# Varying a minibinder against a YCII-related domain-containing protein

The target was a YCII-related domain-containing protein from an Anaerolineae bacterium.

Target sequence: MYVINYTPGAAWIAGQSISDQPLMEHSSYLQQLFDEQRLLFAGPFLDNAGGMAIISVQNEVEAQAIVNCDPAVVNQIFQASLHPWLTLFDSHAGKSLKSRSANEA

Starting binder sequence: QKIFKFIKKLLPKLSKRDQKKLKKALKAYLKAEKKAKKKGTKKAKKRKKKTYYYLEFILKILMAENGEGKLLREFN

A model of the two together, with the target as the first chain:
């Protein structure tokens, strides 16, 4: 697994919250990754320091391609760093019952 | 739609500035939905999906920023 750490880039609107940033293309991109089962977690830091995503991909080449194709990175709204990551502690070991119930309904 | 129920619940809890943000995202989606119904093209359908995901993105952020964690858990 890999962590993408997002920080404000050159095009980030200074002094404004995440909700004021032009992130429509980014939100669509994240949804696509999620639908492809490549995105496990993503969200903004509520202190407006940026955000993070956890991705599940085969190798670092694929992970770096995800970062490089991110519209928020291409448009310099965010800078991004990529980190190979190991979950050492997981208090939520198991699958969400919410996902299973949605499929059954 | 489920999303409209949550927008209606959240709006009175927001500042006027945050209401404008959510209403802007909602208007963009509704406009794109109307075009997709009328035209039915691939381009129009893609725009509808893009504006829906952005509306959902903004809704979740505004719930979190305004201490509405219970609404956010219910939406998810």
């Amino acid at each position: 697994m890999y962590v993408i750490n997002y920080t404000p880039g050159a095009a980030w609107i200074a002094g404004q919250s995440i909700s004021d940033q032009p992130l429509m293309e980014h939100s669509s991109y994240l949804q696509q990754l999620f639908d492809e089962q490549r995105l496990l977690f993503a969200g903004p830091f509520l202190d407006n320091a940026g955000g993070m995503a956890i991705i599940s991909v085969q190798n670092e080449v694929e992970a770096q391609a995800i970062v490089n194709c991110d519209p928020a990175v291409v448009n310099q709204i965010f800078q991004a760093s990529l980190h190979p990551w190991l979950t050492l502690f997981d208090s939520h070991a198991g699958k969400s019952l919410k996902s299973r119930s949605a499929n059954e309904a | 739609q489920k999303i409209f129920k949550f927008i209606k619940k959240l709006l009175p809890k927001l500042s006027k500035r945050d209401q404008k943000k959510l209403k802007k995202a909602l208007k963009a989606y509704l406009k794109a939905e109307k075009k997709a119904k009328k035209k039915g093209t691939k381009k129009a359908k893609k725009r509808k999906k893009k504006t829906y995901y952005y509306l959902e993105f903004i809704l979740k952020i505004l719930m979190a920023e305004n201490g509405e964690g219970k609404l956010l858990r219910e939406f998810n």

All structures and binding effects described here were computed, not measured.

## 1. Lysine 50 to phenylalanine and leucine 62 to isoleucine

Both replacements lay in binder helix 3, where Lys50 rested against target Met24 and formed a salt bridge with Glu25, while Leu62 grazed target Ser19. This variant was predicted to bind less tightly than its parent, the starting design, and was dropped.

Phe50 touched target Met24, Glu25 and Ser28 without the salt bridge, and Ile62 made no lasting contact. An aromatic ring may have been a poor exchange for the charge pair, but neither replacement was tested alone.

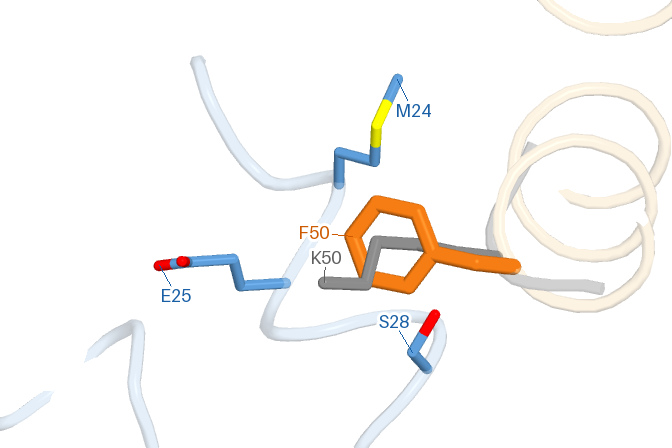
Lysine 50 (gray) to phenylalanine (orange), with target Met24, Glu25 and Ser28 in blue. Throughout, dashed lines are the polar contacts of just the one model drawn; the text counts only contacts that most of the models share.

## 2. Lysine 21 to arginine

Binder Lys21, in helix 2, hydrogen-bonded to target Ser17 and Ser19 and formed a salt bridge with Asp20. When arginine was examined here, predicted binding was diminished, so lysine stayed.

Arg21 lay against target Ser19 and Asp20 without those polar bonds. Its flat guanidinium group probably fitted less well than lysine's compact amine, despite the same charge.

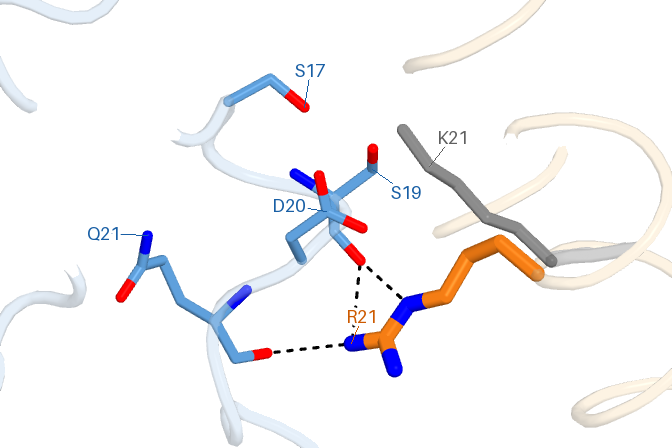
Lysine 21 to arginine, with target Ser17, Ser19, Asp20 and Gln21.

## 3. Arginine 17 to asparagine and isoleucine 58 to glutamate

Binder Arg17, in helix 2, hydrogen-bonded to target Gln16 and formed a salt bridge with Asp20. Ile58, in helix 3, leaned on target Ser19. In the predictions, the double replacement looked like a step backward and was set aside.

Asn17 had no persistent partner, while Glu58 still met target Ser19. Removing a positive charge and adding a negative one near target Asp20 could each have contributed.

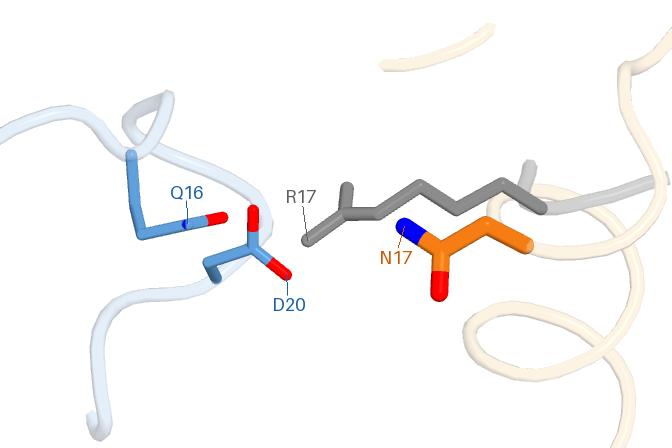
Arginine 17 to asparagine, with target Gln16 and Asp20.

## 4. Alanine 28 to glutamine

Binder Ala28, in helix 2, had no consistent contact with the target. The glutamine form was predicted to grip more tightly and became the parent.

Gln28 brushed target Met24, and binder Lys50 gained a contact with target Ser28. The longer side chain may have helped seat this edge of the interface, though such light contact explained little.

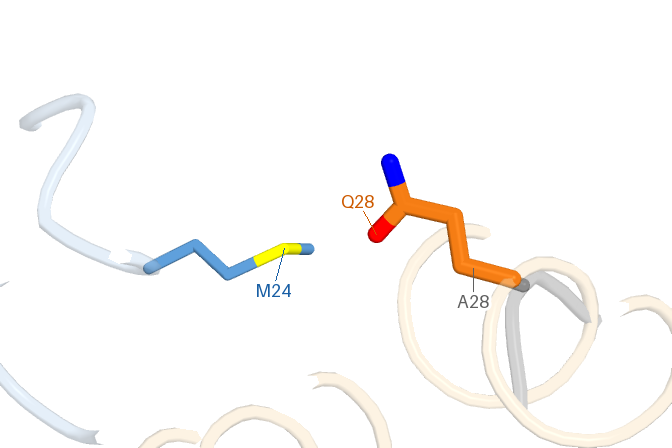
Alanine 28 to glutamine, with target Met24.

## 5. Arginine 47 to lysine and phenylalanine 57 to lysine

In binder helix 3, Arg47 just reached target Met24, and Phe57 sat against target Leu23 and Ser27. The variant's modelled grip was far looser than before, and the parent was kept.

Lys47 lost touch with the target, while Lys57 only skimmed target Ser27 and Gln31. Exchanging a hydrophobic ring for a charge beside target Leu23 seemed the likelier cause, although the two effects were not separated.

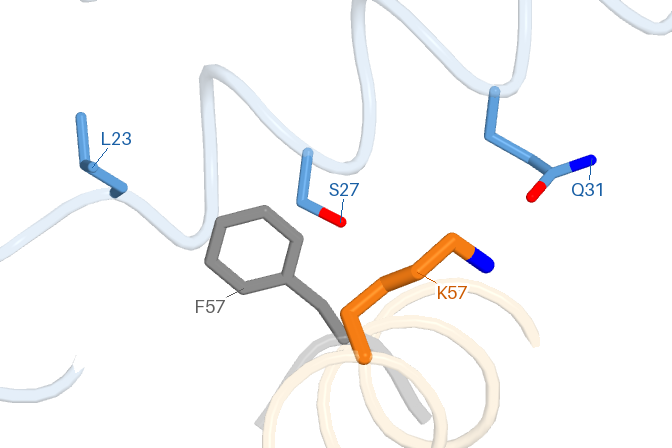
Phenylalanine 57 to lysine, with target Leu23, Ser27 and Gln31.

## 6. Phenylalanine 57 to tyrosine and isoleucine 61 to phenylalanine

Binder Phe57 covered target Leu23 and Ser27, and Ile61, one turn along, met target Ile18 and Pro44. In terms of predicted binding, the pair was a large step backward and was discarded.

Phe61 contacted target Ile18, Ser19, Pro44 and Leu46, and binder Lys49 gained a salt bridge to target Asp35. Tyr57, however, made only glancing contact with target Ile18, Ser19, Leu23 and Pro44. The combined bulk may have unseated the ring at 57, outweighing the added contacts.

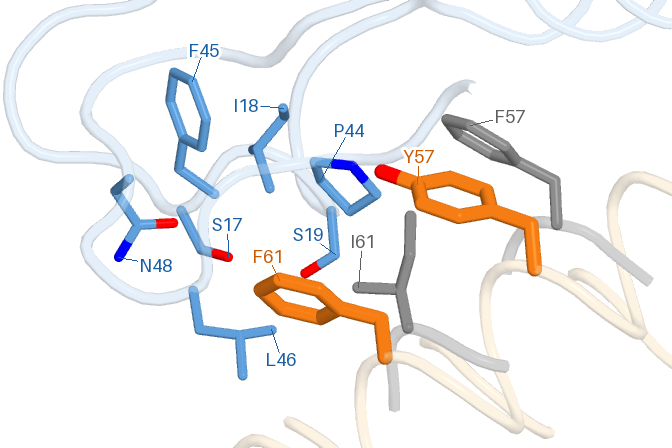
Isoleucine 61 to phenylalanine and phenylalanine 57 to tyrosine, with target Ile18, Ser19, Pro44 and Leu46.

## 7. Lysine 21 to arginine

This replacement was repeated in the parent carrying Gln28, where binder Lys21 hydrogen-bonded to target Ser19 and paired with the charge of Asp20. The variant was predicted to bind far less tightly than the parent and was not retained.

This time Arg21 kept both bonds and added a hydrogen bond to target Ser17. The contacts did not account for the loss.

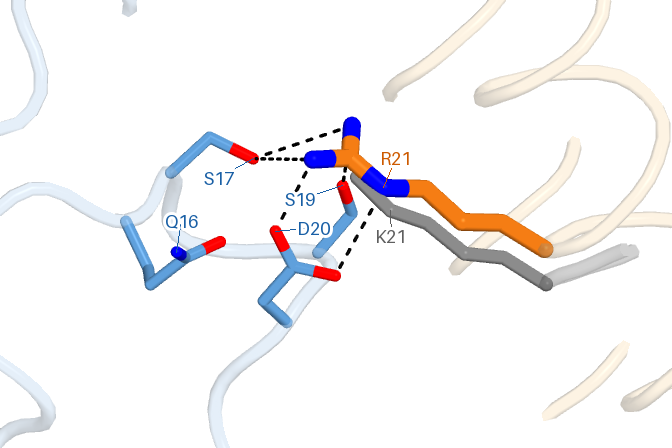
Lysine 21 to arginine, with target Gln16, Ser17, Ser19 and Asp20.

## 8. Lysine 21 to tyrosine

Tyrosine was examined in place of the same binder lysine, which engaged target Ser19 and Asp20. Computed binding was greatly diminished, and the parent stood.

Tyr21 touched both residues and hydrogen-bonded to Asp20, but the salt bridge and the hydrogen bond to Ser19 were gone. Binder Lys50 also left target Ser28. A bulky neutral ring was probably a poor substitute for an amine beside this carboxylate.

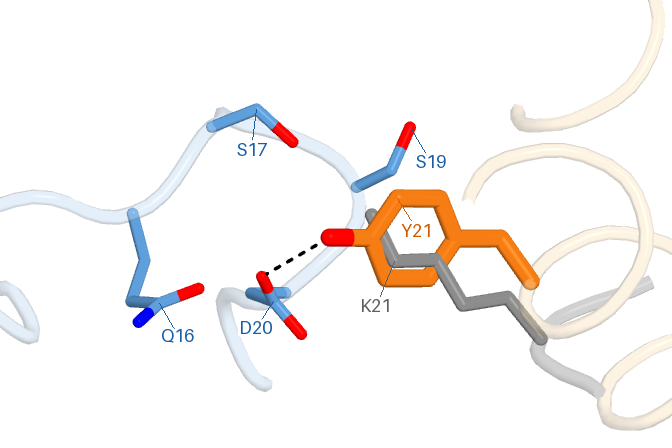
Lysine 21 to tyrosine, with target Gln16, Ser17, Ser19 and Asp20.

## 9. Tyrosine 54 to glycine

Binder Tyr54, in helix 3, lay across target Leu23 and Met24. The glycine variant looked like a major setback for predicted binding and was dropped.

Gly54 scarcely reached target Met24 and Ser27. Binder Glu65 gained hydrogen bonds to target Ser17 and Ser19, and binder Ile61 traded target Pro44 for Ser19. Binder Lys50 and Thr51 lost target Ser28 and Met24, respectively. Removing the ring likely uncovered a hydrophobic patch, and glycine may also have loosened the helix.

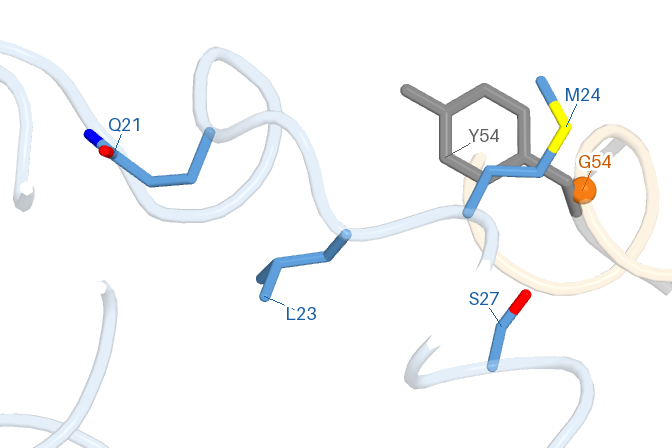
Tyrosine 54 to glycine, with target Gln21, Leu23, Met24 and Ser27.

## 10. Tyrosine 53 to aspartate

Binder Tyr53, also in helix 3, rested on target Gln31. The aspartate form was expected to grip more tightly and became the parent, carrying Gln28 forward.

Asp53 kept the Gln31 contact and hydrogen-bonded to target Ser28, which binder Lys50 no longer touched. Binder Ile61 shifted from target Pro44 to Ser19, and binder Glu65 gained a hydrogen bond to that serine. A short hydrogen-bond acceptor apparently suited this polar stretch of target helix better than a large ring.

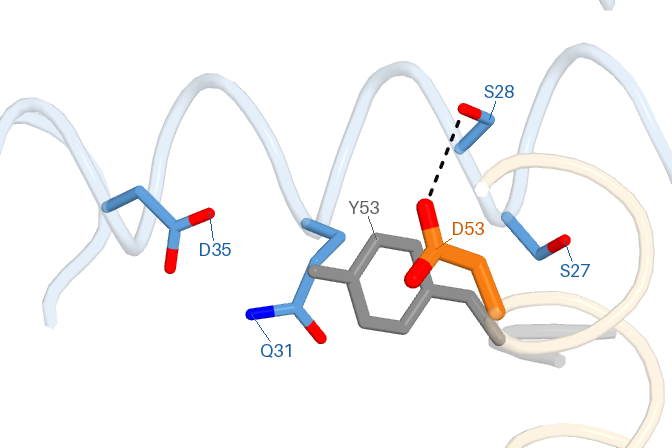
Tyrosine 53 to aspartate, with target Ser27, Ser28, Gln31 and Asp35.

## 11. Lysine 21 to glutamate and glutamate 65 to aspartate

Binder Lys21 bonded to target Ser19 and Asp20, while Glu65, in binder helix 3, hydrogen-bonded to target Ser17 and Ser19. The variant's predicted grip was much looser than before, so neither replacement was kept.

The binder could not be placed reliably on the target, leaving its contacts unknown. Repulsion between Glu21 and target Asp20 was plausible, but the shorter reach of Asp65 could also have mattered.

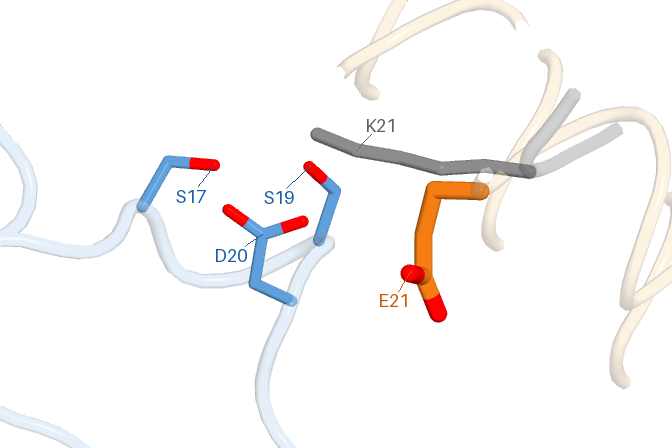
Lysine 21 to glutamate, with target Ser17, Ser19 and Asp20.

## 12. Lysine 50 to proline

Binder Lys50 lay along target Met24 and formed its salt bridge with Glu25. For computed binding, proline was a step backward from the parent, which was retained.

Pro50 only brushed target Met24 and Ser28, and binder Ile61 moved from target Ser19 back to Pro44. Proline probably gave up the salt bridge without supplying useful packing, and may have strained helix 3.

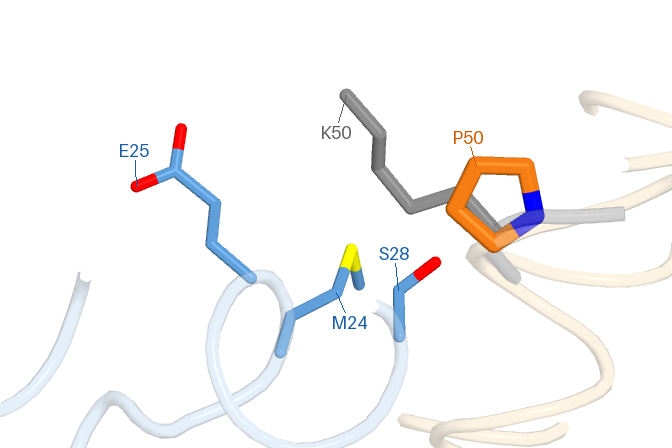
Lysine 50 to proline, with target Met24, Glu25 and Ser28.

## 13. Lysine 50 to proline and phenylalanine 57 to tyrosine

In the parent, Lys50 met target Met24 and Glu25, and Phe57 met target Leu23 and Ser27. This variant was predicted to bind far less tightly and was set aside.

Pro50 again made only faint contact, while Tyr57 kept phenylalanine's partners. Binder Ile61 regained target Pro44, but binder Lys21, Ile61 and Glu65 each lost an interaction with target Ser19. The setback exceeded that of proline alone, suggesting that the added hydroxyl carried its own cost, perhaps through partial burial.

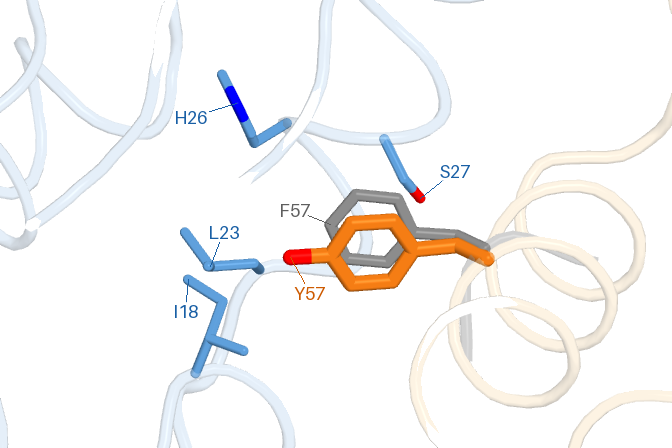
Phenylalanine 57 to tyrosine, with target Ile18, Leu23, His26 and Ser27.

## 14. Phenylalanine 57 to leucine

Leucine was examined in place of the binder ring that covered target Leu23 and Ser27. Modelled binding was sharply diminished, and phenylalanine stayed.

Leu57 lost target Leu23 and hardly reached Ser27. Binder Asp53 lost its hydrogen bond to target Ser28 and its contact with Gln31, while contacts around binder Lys21 and Lys50 rearranged. Hydrophobicity alone seemed insufficient without the ring's reach and flat face.

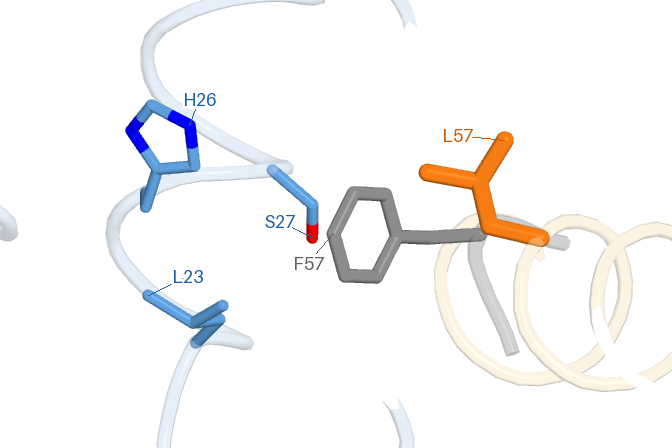
Phenylalanine 57 to leucine, with target Leu23, His26 and Ser27.

## 15. Leucine 10 to valine and lysine 50 to isoleucine

Binder Leu10, in helix 1, made no sustained target contact, while Lys50 touched target Met24 and paired with Glu25. The variant looked like an improvement in predicted binding and became the parent, retaining Gln28 and Asp53.

Val10 stayed off the interface, and Ile50 nestled against target Met24 and Ser28. Binder Lys21, Ile61 and Glu65 each gave up an interaction with target Ser19. Compact aliphatic packing on methionine may have outweighed the lost salt bridge, though Val10 could have contributed through the binder's fold.

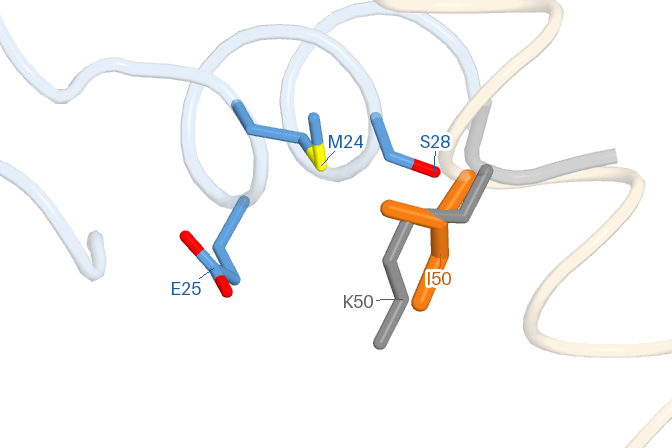
Lysine 50 to isoleucine, with target Met24, Glu25 and Ser28.

## 16. Lysine 21 to histidine and glutamate 65 to threonine

Binder Lys21 still bonded to target Ser19 and Asp20, while Glu65 now only skirted target Ser17, Ile18, Ser19, Leu46 and Asn48. This form was predicted to grip less tightly and was dropped.

His21 touched target Ser19 and hydrogen-bonded to Asp20 without a salt bridge, and Thr65 grazed only target Leu46. Histidine's mostly neutral ring may have been responsible, but its effect was not isolated.

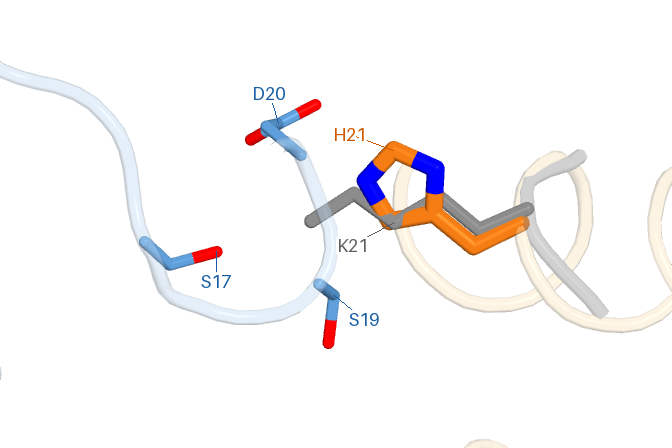
Lysine 21 to histidine, with target Ser17, Ser19 and Asp20.

## 17. Aspartate 53 to asparagine

Binder Asp53 sat against target Ser28 and Gln31, hydrogen-bonding to the serine. The asparagine variant's computed grip was looser than before, so aspartate remained.

Asn53 preserved the hydrogen bond and the Gln31 contact, but both it and binder Ile50 lost their close packing against target Ser28. The carboxylate may have accepted a stronger hydrogen bond than the amide, holding the helices closer.

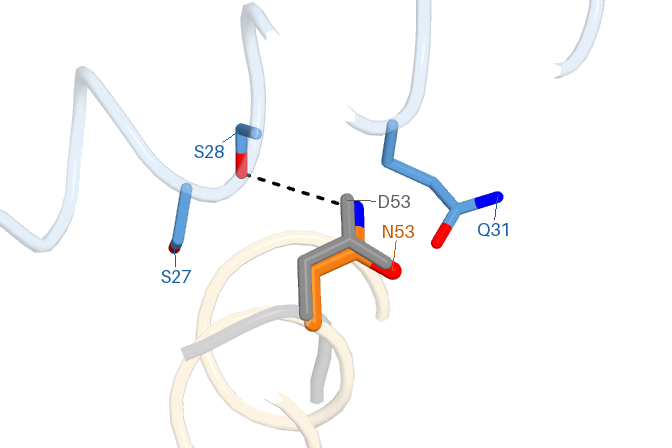
Aspartate 53 to asparagine, with target Ser27, Ser28 and Gln31.

## The resulting design and the target's preferences

The best design was variant 15, which combined leucine 10 to valine, alanine 28 to glutamine, lysine 50 to isoleucine and tyrosine 53 to aspartate. It was predicted to bind far better than the starting design, with a confidently modelled interface.

Final binder sequence: QKIFKFIKKVLPKLSKRDQKKLKKALKQYLKAEKKAKKKGTKKAKKRKKITYDYLEFILKILMAENGEGKLLREFN

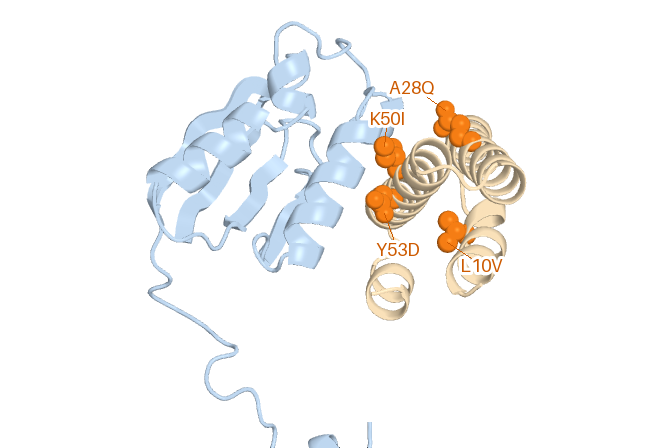
The final complex, with the target in pale blue, the binder in pale orange and side chains that differ from the start as orange spheres.

The predictions favored an aromatic center on binder helix 3, with Tyr54 and Phe57 covering target Leu23, Met24 and Ser27. On one side, binder Ile58, Ile61 and Ala64 met target Ser19, Ile18 and Leu46, respectively, though none was tested alone. On the other, binder Ile50 and Thr51 lay on target Met24, with isoleucine favored in combination with Val10. Glutamine was preferred to alanine at binder position 28, and a short carboxylate at 53 suited target Ser28. On helix 2, the favored arrangement placed positive Arg17 and Lys21 against target Asp20, with lysine preferred even to arginine at 21.

The predictions argued against replacing binder Lys21, stripping the ring from 54, or putting proline at 50 or asparagine at 53. They also favored keeping phenylalanine at 57, since every variant that replaced it fared far worse.